The target is a family 3 ABC transporter substrate-binding protein from Bacteriovorax sp. BSW11_IV, or possibly one domain of it.

Target sequence: MALGPIVFLHQNSAPKFFPLDSGKKGLCNHIYEKIAFRLSHKNLNFQNHHAMLPIKRILSMLETGEGHIFCGAGKNPEREKLYIYSPTAIYEVSNVVVGHKDEMLTKFEMDYFLKNKVAVGAYFGTTSAKYLRSQIGDLAKDHFTNIEDALFLVNAKRLRFFYYHDLGLNHYVHDTKYSLQVMSPRFRTVPQWMIYSKKTPPAVIKAIDEVLHEMKDSGELQKLRNDFY

Starting minibinder: MTEEEHEKLYEIFSAVYGLGDELTHRELYELAEIMKKAETPEDLEKYVNSTPNKKQSKFMKVFLEEIIKFGADFKLALKQMIIGLENYGAN

A model of the two together, with the target as the first chain:
């Protein structure tokens, strides 16, 4: 007996999610759909939250129980205290930079930026930006809040590199008409997880985790990931 | 944005970077919602004085002081900071 809806939360982060009415399905849209389908016999009332949300709203809703399930969270000690993490990692992201297609540099490591005093753009307050700043200090220009501004500057060669995770940058570079490329170095690779509100019924969490485990063992999670890289 | 605008925003955002780390995810969300209500520097100063959470108040105070210090466009800086706060801690 389902006593209320079990709510999937959606982040405004393409291609992880797209709007439900857009005609596109993101990586996490597909995963939610498969969970709901595989558990359809259990009379669970799964619902999609109607809006694409920034991460802080999602985390707040998980804490209060307004939402229950979120696909694609990074792990850190604070979040582990506040939320329940699935034991199955669902995909990985690597940090990369986007540069102009004219960029000739093909192999380099993080210390290249510091040694050569190369400014690198990043998003304000993201974990990727925090890592970048820890490595290159003030050369991390991490005041950006939208991708179009960053891509415009890289295309105009007013910003040499923009730093972010590969799932996002591959998507944005593919979608843009600018002359950009994702450079080959991978600087930091981290797994991403399904997370749950602690107010989610434990039987629901267990059922979802079993589906995720099966999808990983069968290779289905890897196949879905490959469609977005 | 012009090169000058980017330089000002970088300085302003750098000044509040550590303050953002002192706030919980809920406090950051609430801070963004408070700041959305401001249309003028005077509105934001009012919220600095009326907000009981001292960490949120300090964030807004430093942010406003840095805008004034660097002569940044208030509406531009505010809009960008609200987006930044909403996405703070994303990957």
């Amino acid at each position: 007996m389902a006593l209320g809806p079990i709510v999937f939360l959606h982040q405004n982060s393409a291609p992880k999610f797209f709007p439900l009415d857009s005609g596109k399905k993101g990586l996490c849209n597909h995963i939610y759909e498969k969970i709901a389908f595989r558990l359809s016999h259990k009379n669970l009332n799964f619902q999609n939250h109607h809006a694409m949300l920034p991460i802080k709203r999602i985390l707040s809703m998980l804490e209060t129980g307004e939402g229950h399930i979120f696909c694609g969270a990074g792990k850190n000690p604070e979040r582990e205290k506040l939320y329940i993490y699935s034991p199955t990692a669902i995909y990985e992201v690597s940090n990369v930079v986007v540069g102009h297609k004219d960029e000739m540099l093909t192999k380099f490591e993080m210390d290249y930026f510091l040694k050569n005093k190369v400014a690198v753009g990043a998003y304000f307050g993201t974990t990727s930006a925090k890592y970048l700043r820890s490595q290159i200090g003030d050369l991390a220009k991490d005041h950006f809040t939208n991708i179009e501004d960053a891509l415009f500057l890289v295309n105009a060669k007013r910003l040499r590199f923009f730093y972010y995770h590969d799932l996002g940058l591959n998507h944005y570079v593919h979608d843009t008409k600018y002359s950009l490329q994702v450079m080959s170095p991978r600087f930091r690779t981290v797994p991403q997880w399904m997370i749950y509100s602690k107010k989610t019924p434990p039987a629901v969490i267990k059922a979802i985790d079993e589906v995720l485990h099966e999808m990983k063992d069968s290779g289905e999670l890897q196949k879905l990931r490959n469609d977005f890289y | 944005m012009t090169e000058e605008e980017h330089e000002k925003l970088y300085e302003i955002f750098s000044a509040v970077y550590g303050l953002g780390d002192e706030l919980t995810h809920r406090e950051l969300y609430e801070l963004a919602e408070i700041m959305k209500k401001a249309e003028t520097p005077e509105d934001l100063e009012k919220y600095v004085n009326s907000t009981p959470n001292k960490k949120q108040s300090k964030f807004m105070k430093v942010f406003l002081e840095e805008i004034i210090k660097f002569g940044a466009d208030f509406k531009l800086a505010l809009k960008q900071m609200i987006i930044g706060l909403e996405n703070y801690g994303a990957n």

All structures and binding outcomes here are predictions from modeled complexes, not measurements.

The first candidate carries G89S and A90I in the binder's C-terminal loop. G89 hydrogen-bonds through its backbone to target R79 and G125, while A90 rests against target I55 and makes backbone bonds to T127. In the model, the pair likely disfavors complex formation, and strongly. S89 keeps only the G125 bond, and I90 finds no stable contact. The loop may need small residues to lie this close to the target, though the two effects cannot be separated.

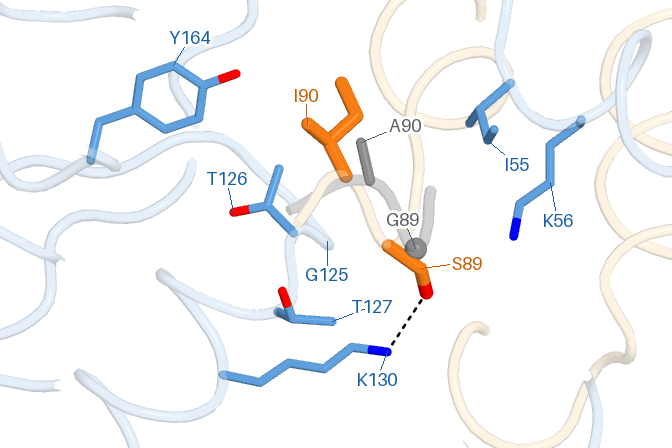
G89S and A90I near target I55, G125 and T127, with old side chains gray, new ones orange and target residues blue. In every panel, a dashed line is a polar contact in that particular model; a bond that most other predictions lack is treated as absent in the text.

Next is Y10W, in the binder's first helix, where the tyrosine lies against target K141 and H143 and hydrogen-bonds to the backbone of D138. As a result of Y10W, predicted affinity holds about level. The tryptophan covers D138, K141 and H143 and bonds to the A140 backbone instead. This looks like an even trade, and the starting sequence remains the best design so far.

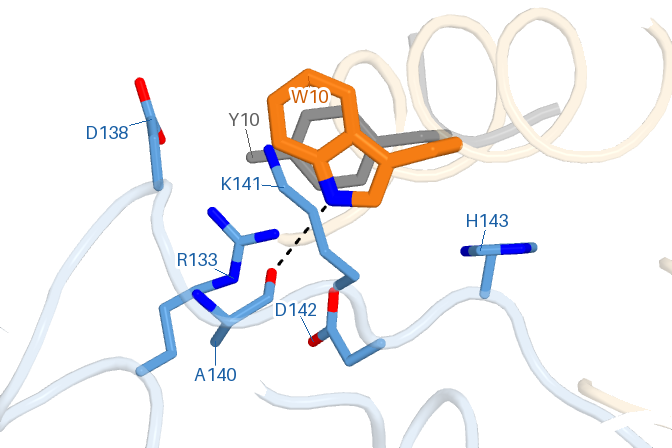
Y10W beside target D138, A140, K141 and H143.

S14L and L85F alter two peripheral binder residues, which only graze target R133 and K56, respectively. The change seems to hurt predicted binding badly. L14 still does little, and F85 gains packing and a backbone hydrogen bond with K56. Elsewhere, binder Y10 and F13 pick up contacts, but binder H25 stops packing on K56, E86 loses its backbone bond to that lysine, and Y17 leaves target R133. The added bulk may displace neighbors that were already well seated.

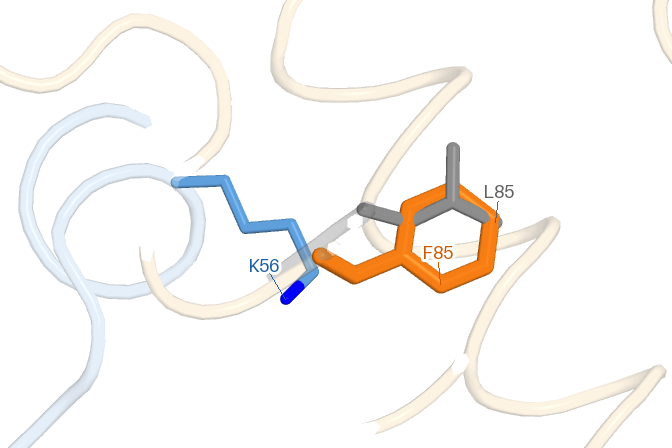
L85F next to target K56.

N87Y replaces an asparagine in binder helix 5 that only brushes target P54, I55 and T126. It would seem that N87Y leaves predicted affinity much lower. The tyrosine is just as loosely engaged, skimming target N12, I55 and G125, so the contacts do not explain the loss.

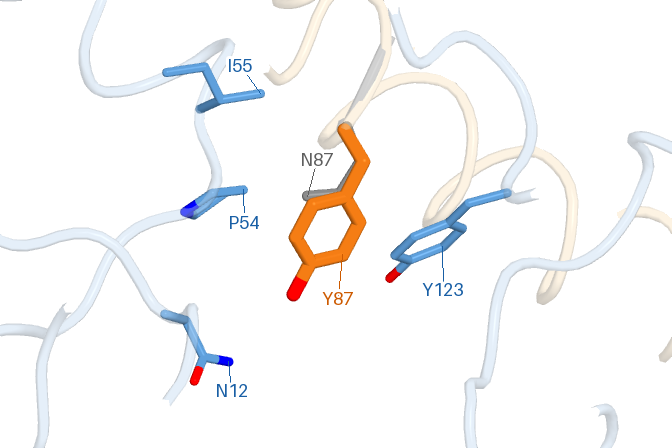
N87Y among target N12, P54, I55 and Y123.

One position earlier, E86Y replaces a binder glutamate that leans on target P54 and makes a backbone-to-backbone hydrogen bond with K56. This substitution likely leaves formation of the modeled complex essentially unaffected, and it is not kept. Tyrosine preserves both interactions, which suggests that the position of the main chain matters more here than the charge.

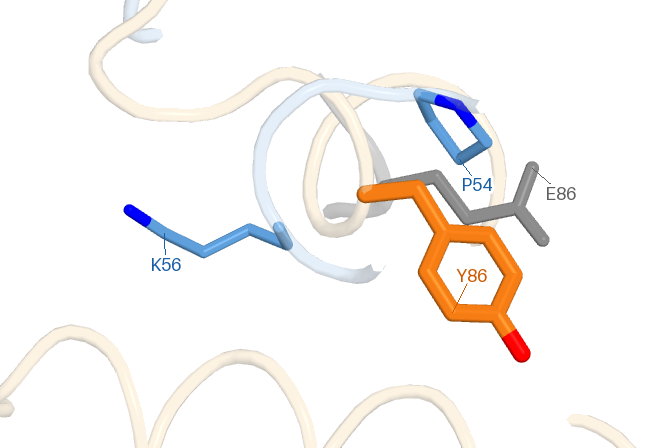
E86Y beside target P54 and K56.

The next candidate combines H6F in helix 1 with G84K in helix 5. Binder H6 hydrogen-bonds to target H143 and nestles against F144, D149 and L153, while G84 has only glancing contact with target F124 and T145. As a result of the pair, predicted affinity falls sharply. F6 touches H143 and F144, but its ring cannot supply the hydrogen bond and no longer reaches D149 or L153. K84 lies against F124 and T145 and bonds to the H143 backbone. Amid other rearrangements, binder M81 loses F124 and Y10 loses its bond to D138. Either the missing histidine or crowding by the lysine could be responsible.

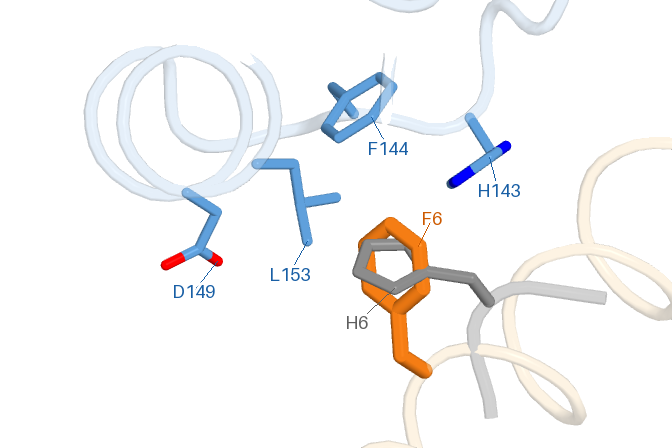
H6F with target H143, F144, D149 and L153.

E3P and A90F sit at opposite ends of the binder. E3 scarcely reaches target R158, and A90 has its contacts with target I55 and T127. The change seems to hurt, with a clear drop in predicted binding. P3 settles against R158, and F90 retains a backbone bond to T127 but lies against target Q11 instead of I55. The ring may be too large for the alanine's place, although the proline could also contribute.

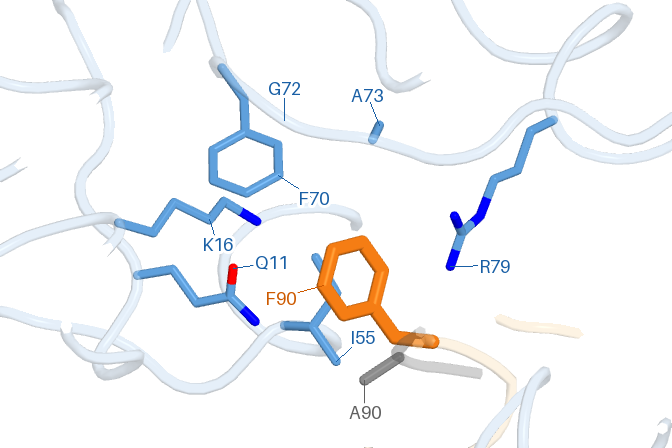
A90F with target Q11, K16, I55 and R79.

I83F changes a residue in binder helix 5 that presses against target T145. It would seem that I83F leaves modeled affinity far lower. The phenylalanine still meets T145, and binder Y17 even gains contact with target F124. A flat ring may fit less well than the branched isoleucine, but the contacts offer no clear cause.

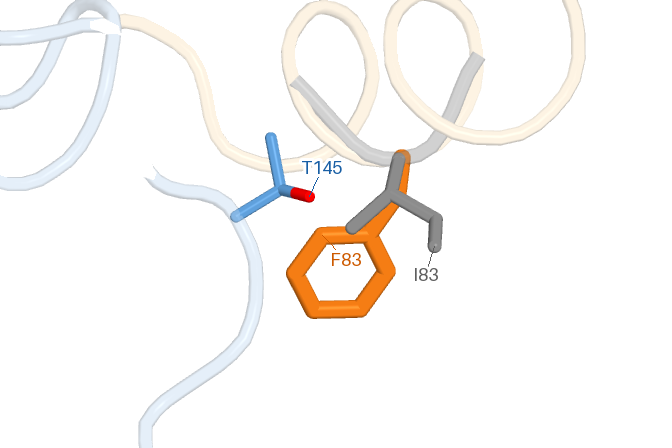
I83F against target T145.

F13S and L28D come together. Binder F13 in helix 1 lies against target F124 and H143, and L28 in helix 2 lies along target K56. The pair likely disfavors complex formation severely, and the prediction yields no reliable binding arrangement. Both substitutions remove nonpolar surface, which is a plausible cause. An aspartate might be expected to suit a lysine, but much of a lysine is hydrocarbon, for which leucine is a good partner.

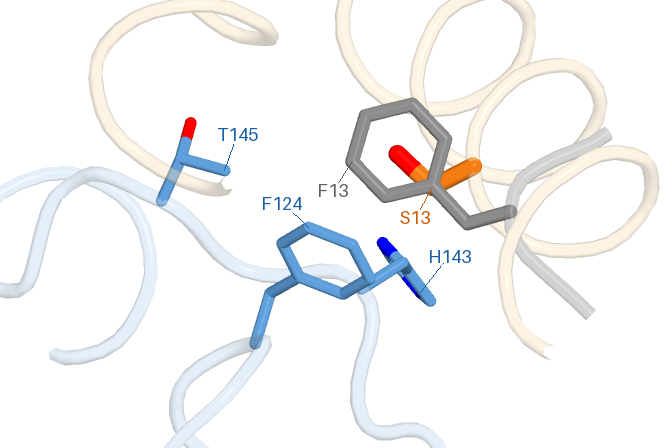
F13S with target F124, H143 and T145.

F13L alters that same phenylalanine alone, at its contact with target F124 and H143. As a result of F13L, predicted affinity decreases steeply. Leucine still touches both residues, so being hydrophobic and within reach is apparently not enough. The broad face of phenylalanine probably fits these aromatic neighbors better.

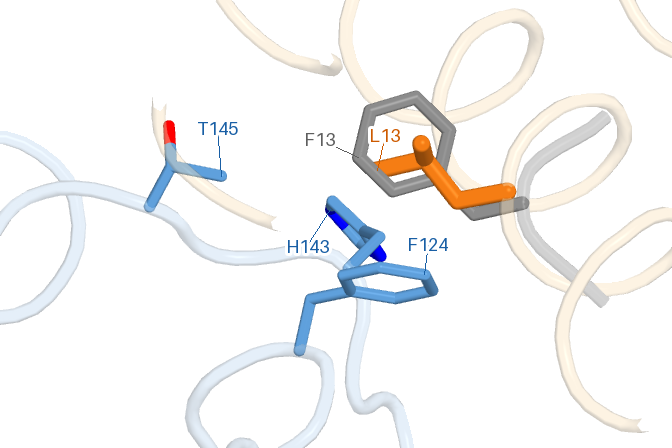
F13L beside target F124, H143 and T145.

Y10R and Y88E put charges in place of two binder tyrosines. Y10 contacts target D138, K141 and H143, while Y88, in the terminal loop, spreads over target F124, G125 and K130 and bonds through its backbone to K56. The change seems to do great harm to predicted binding, and the binder can no longer be placed with confidence. Losing aromatic packing is a reasonable explanation, but the damage cannot be assigned to either site.

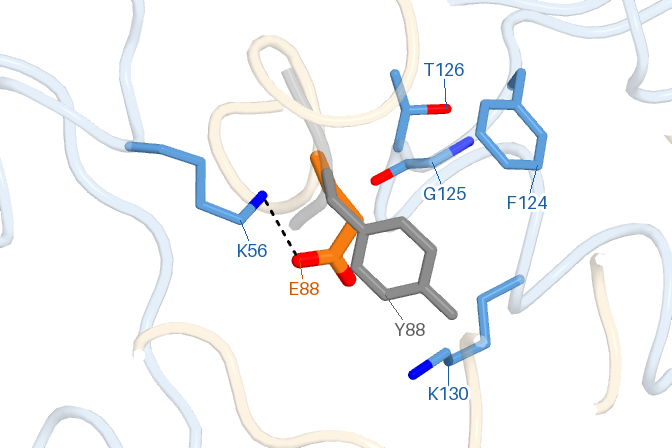
Y88E with target K56, F124, G125 and K130.

L9F and F13Y lie a turn apart in binder helix 1, where L9 just reaches target H143 and F13 rests on F124 and H143. It would seem that the pair leaves predicted affinity clearly lower. F9 remains marginal, and Y13 keeps the same partners. The added hydroxyl may be poorly accommodated, or the ring at position 9 may get in the way; the contacts do not distinguish these.

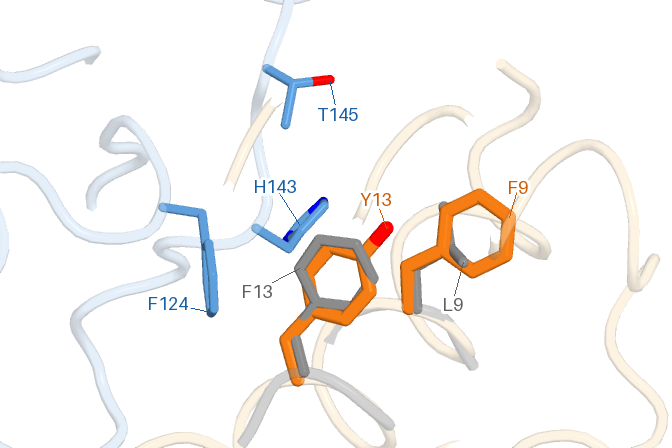
L9F and F13Y near target F124, H143 and T145.

Another candidate pairs H25F with A90Q. Binder H25, in helix 2, sits against target K56, L59 and E63 and hydrogen-bonds to target E63 and Y83, while A90 contacts I55 and T127. By prediction, the pair likely disfavors complex formation to a large degree. F25 loses the hydrogen bonds and merely skims K56 and E78, and Q90 keeps only a backbone bond to T127. The partly polar site around position 25 probably suits histidine better. Every larger residue tried at 90 has also lost I55, though always alongside another substitution.

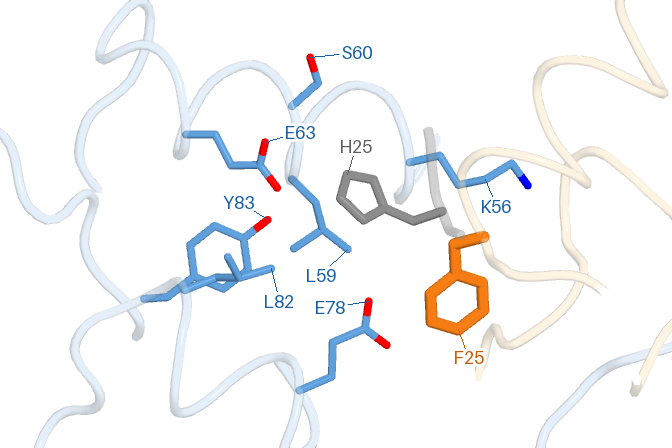
H25F among target K56, L59, E63, E78 and Y83.

Y88Q and G89S change adjacent residues of the binder loop, the tyrosine that covers target F124, G125 and K130 and the glycine that bonds to R79 and G125. As a result, predicted affinity drops a long way, and no dependable bound structure emerges. Glutamine lacks the ring, and serine cannot adopt all the backbone angles open to glycine, so either could unseat the loop.

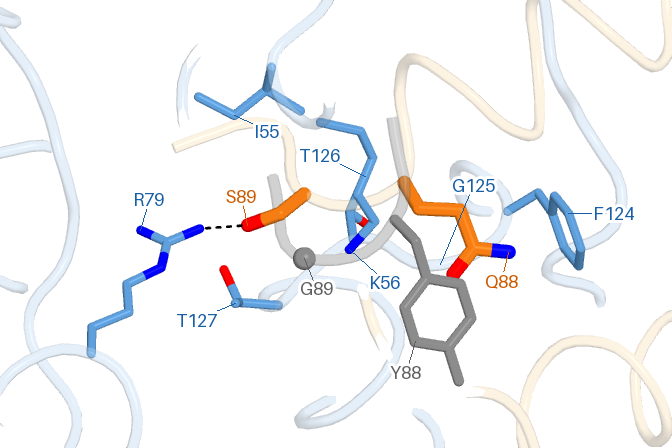
Y88Q and G89S with target K56, R79, F124 and G125.

N87L and Y88H replace the binder asparagine at the edge of target P54, I55 and T126 and, again, the tyrosine over F124, G125 and K130. The change seems to hurt greatly in the prediction, leaving the binder's placement uncertain. Histidine may be too small and polar to stand in for tyrosine. However, N87Y was costly by itself, so losing the asparagine could matter as much.

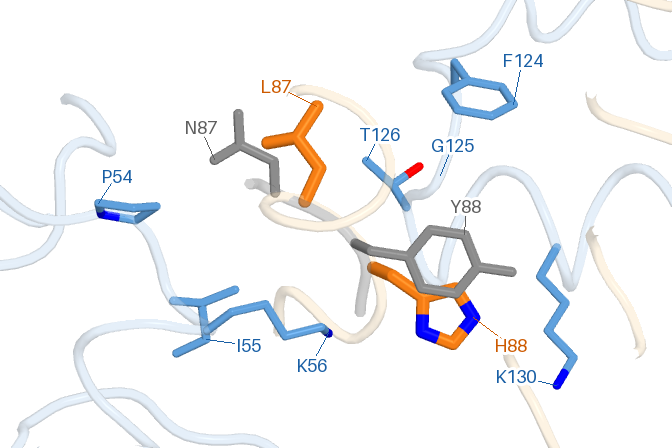
N87L and Y88H with target P54, I55, F124 and G125.

Y10W now returns with Q80N. Binder Y10 contacts target D138, K141 and H143, and Q80, in helix 5, hydrogen-bonds to target T145. It would seem that the pair leaves predicted affinity clearly higher, and this becomes the best design so far, with both substitutions carried forward. W10 makes the same contacts as when tried alone, N80 keeps the T145 bond, and binder A90 slips off I55. Since Y10W alone was neutral, the gain points to Q80N, by itself or in concert with the tryptophan. The shorter amide may make the same bond with less flexibility to give up.

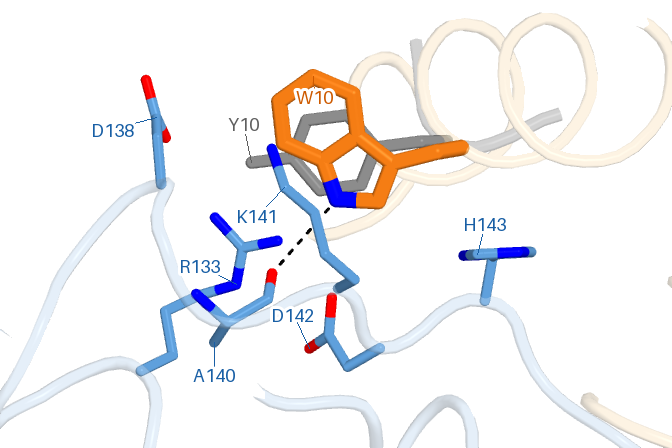
Y10W, in the candidate that also carries Q80N, beside target D138, A140, K141 and H143.

On this new background, Y17R replaces a tyrosine in binder helix 1 that lies against target K130 and R133. In the model, Y17R likely favors complex formation by a clear margin, and it joins the best design so far. The arginine forms salt bridges with target D138 and D142, bonds to the A140 backbone, and lies against F124, R133 and D142. Binder W10 now packs against A140 instead of bonding to it, binder D21 pairs with R133, and binder N91 gains a backbone bond to target S128. Reaching the acidic residues probably outweighs the repulsion from nearby R133.

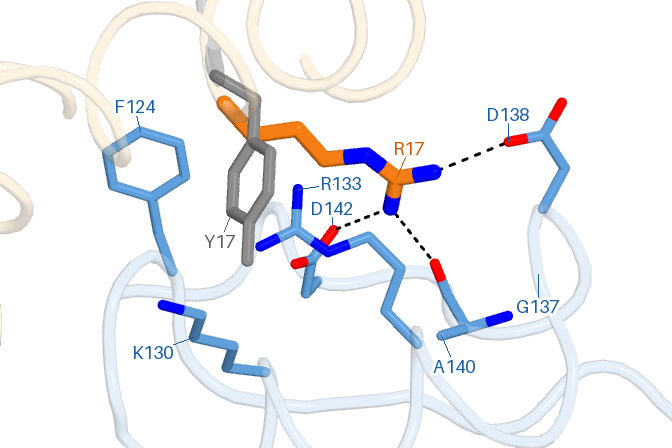
Y17R with target F124, K130, R133, D138, A140 and D142.

Y88R changes the loop tyrosine, which in the best design so far covers target F124 and G125 and bonds through its backbone to K56. As a result of Y88R, predicted affinity decreases markedly. The arginine touches K56 and G125 but loses F124 and the backbone bond. Binder R17 also loses its links to target D138 and A140, where W10 resumes its hydrogen bond. This substitution isolates position 88 and suggests that the tyrosine ring helps seat the loop, consistent with the losses in the paired candidates carrying glutamate, glutamine or histidine there.

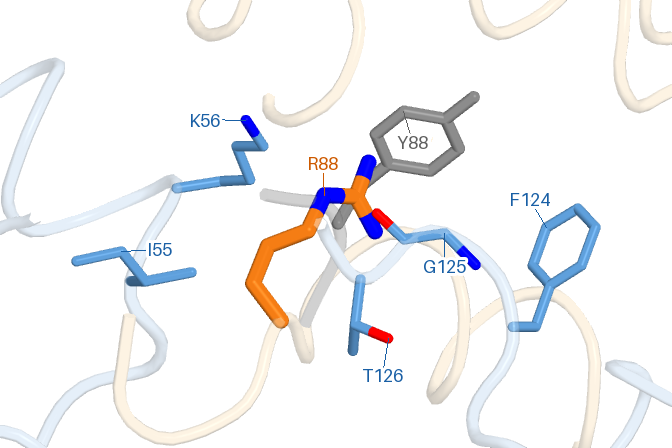
Y88R with target K56, F124 and G125, the old binder superposed on the new pose.

The best design overall carries Y10W, Y17R and Q80N. It is predicted to bind far better than the starting design, with a confidently modeled interface.

Final sequence: MTEEEHEKLWEIFSAVRGLGDELTHRELYELAEIMKKAETPEDLEKYVNSTPNKKQSKFMKVFLEEIIKFGADFKLALKNMIIGLENYGAN

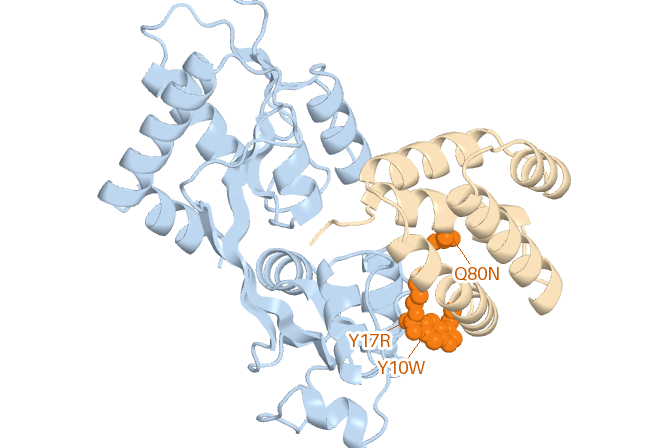
The whole final complex, with the target pale blue, the binder pale orange and the side chains that differ from the start as orange spheres.

For this target, the predictions favor aromatic packing around F124 and H143, supplied by phenylalanine at binder position 13 and tyrosine at 88, with either tyrosine or tryptophan at 10. They favor arginine at 17, reaching target D138 and D142, and, at least alongside W10, asparagine at 80 to bond with target T145. Binder I83 and N87 are best retained, while position 86 accepts glutamate or tyrosine with its backbone bond to target K56 intact.

On the weaker evidence of paired substitutions, the predictions also favor histidines at binder positions 6 and 25, where they can both pack and hydrogen-bond, leucine at 28 along target K56, and small G89 and A90, whose backbones meet target G125 and T127. They argue against leucine or smaller residues at 13, charged or smaller polar residues at 88, and extra bulk at 83 or 87. Enlarging 84 or 85 is also suspect, since the candidates that did so gained local contacts while losing established ones and were predicted to bind much less well.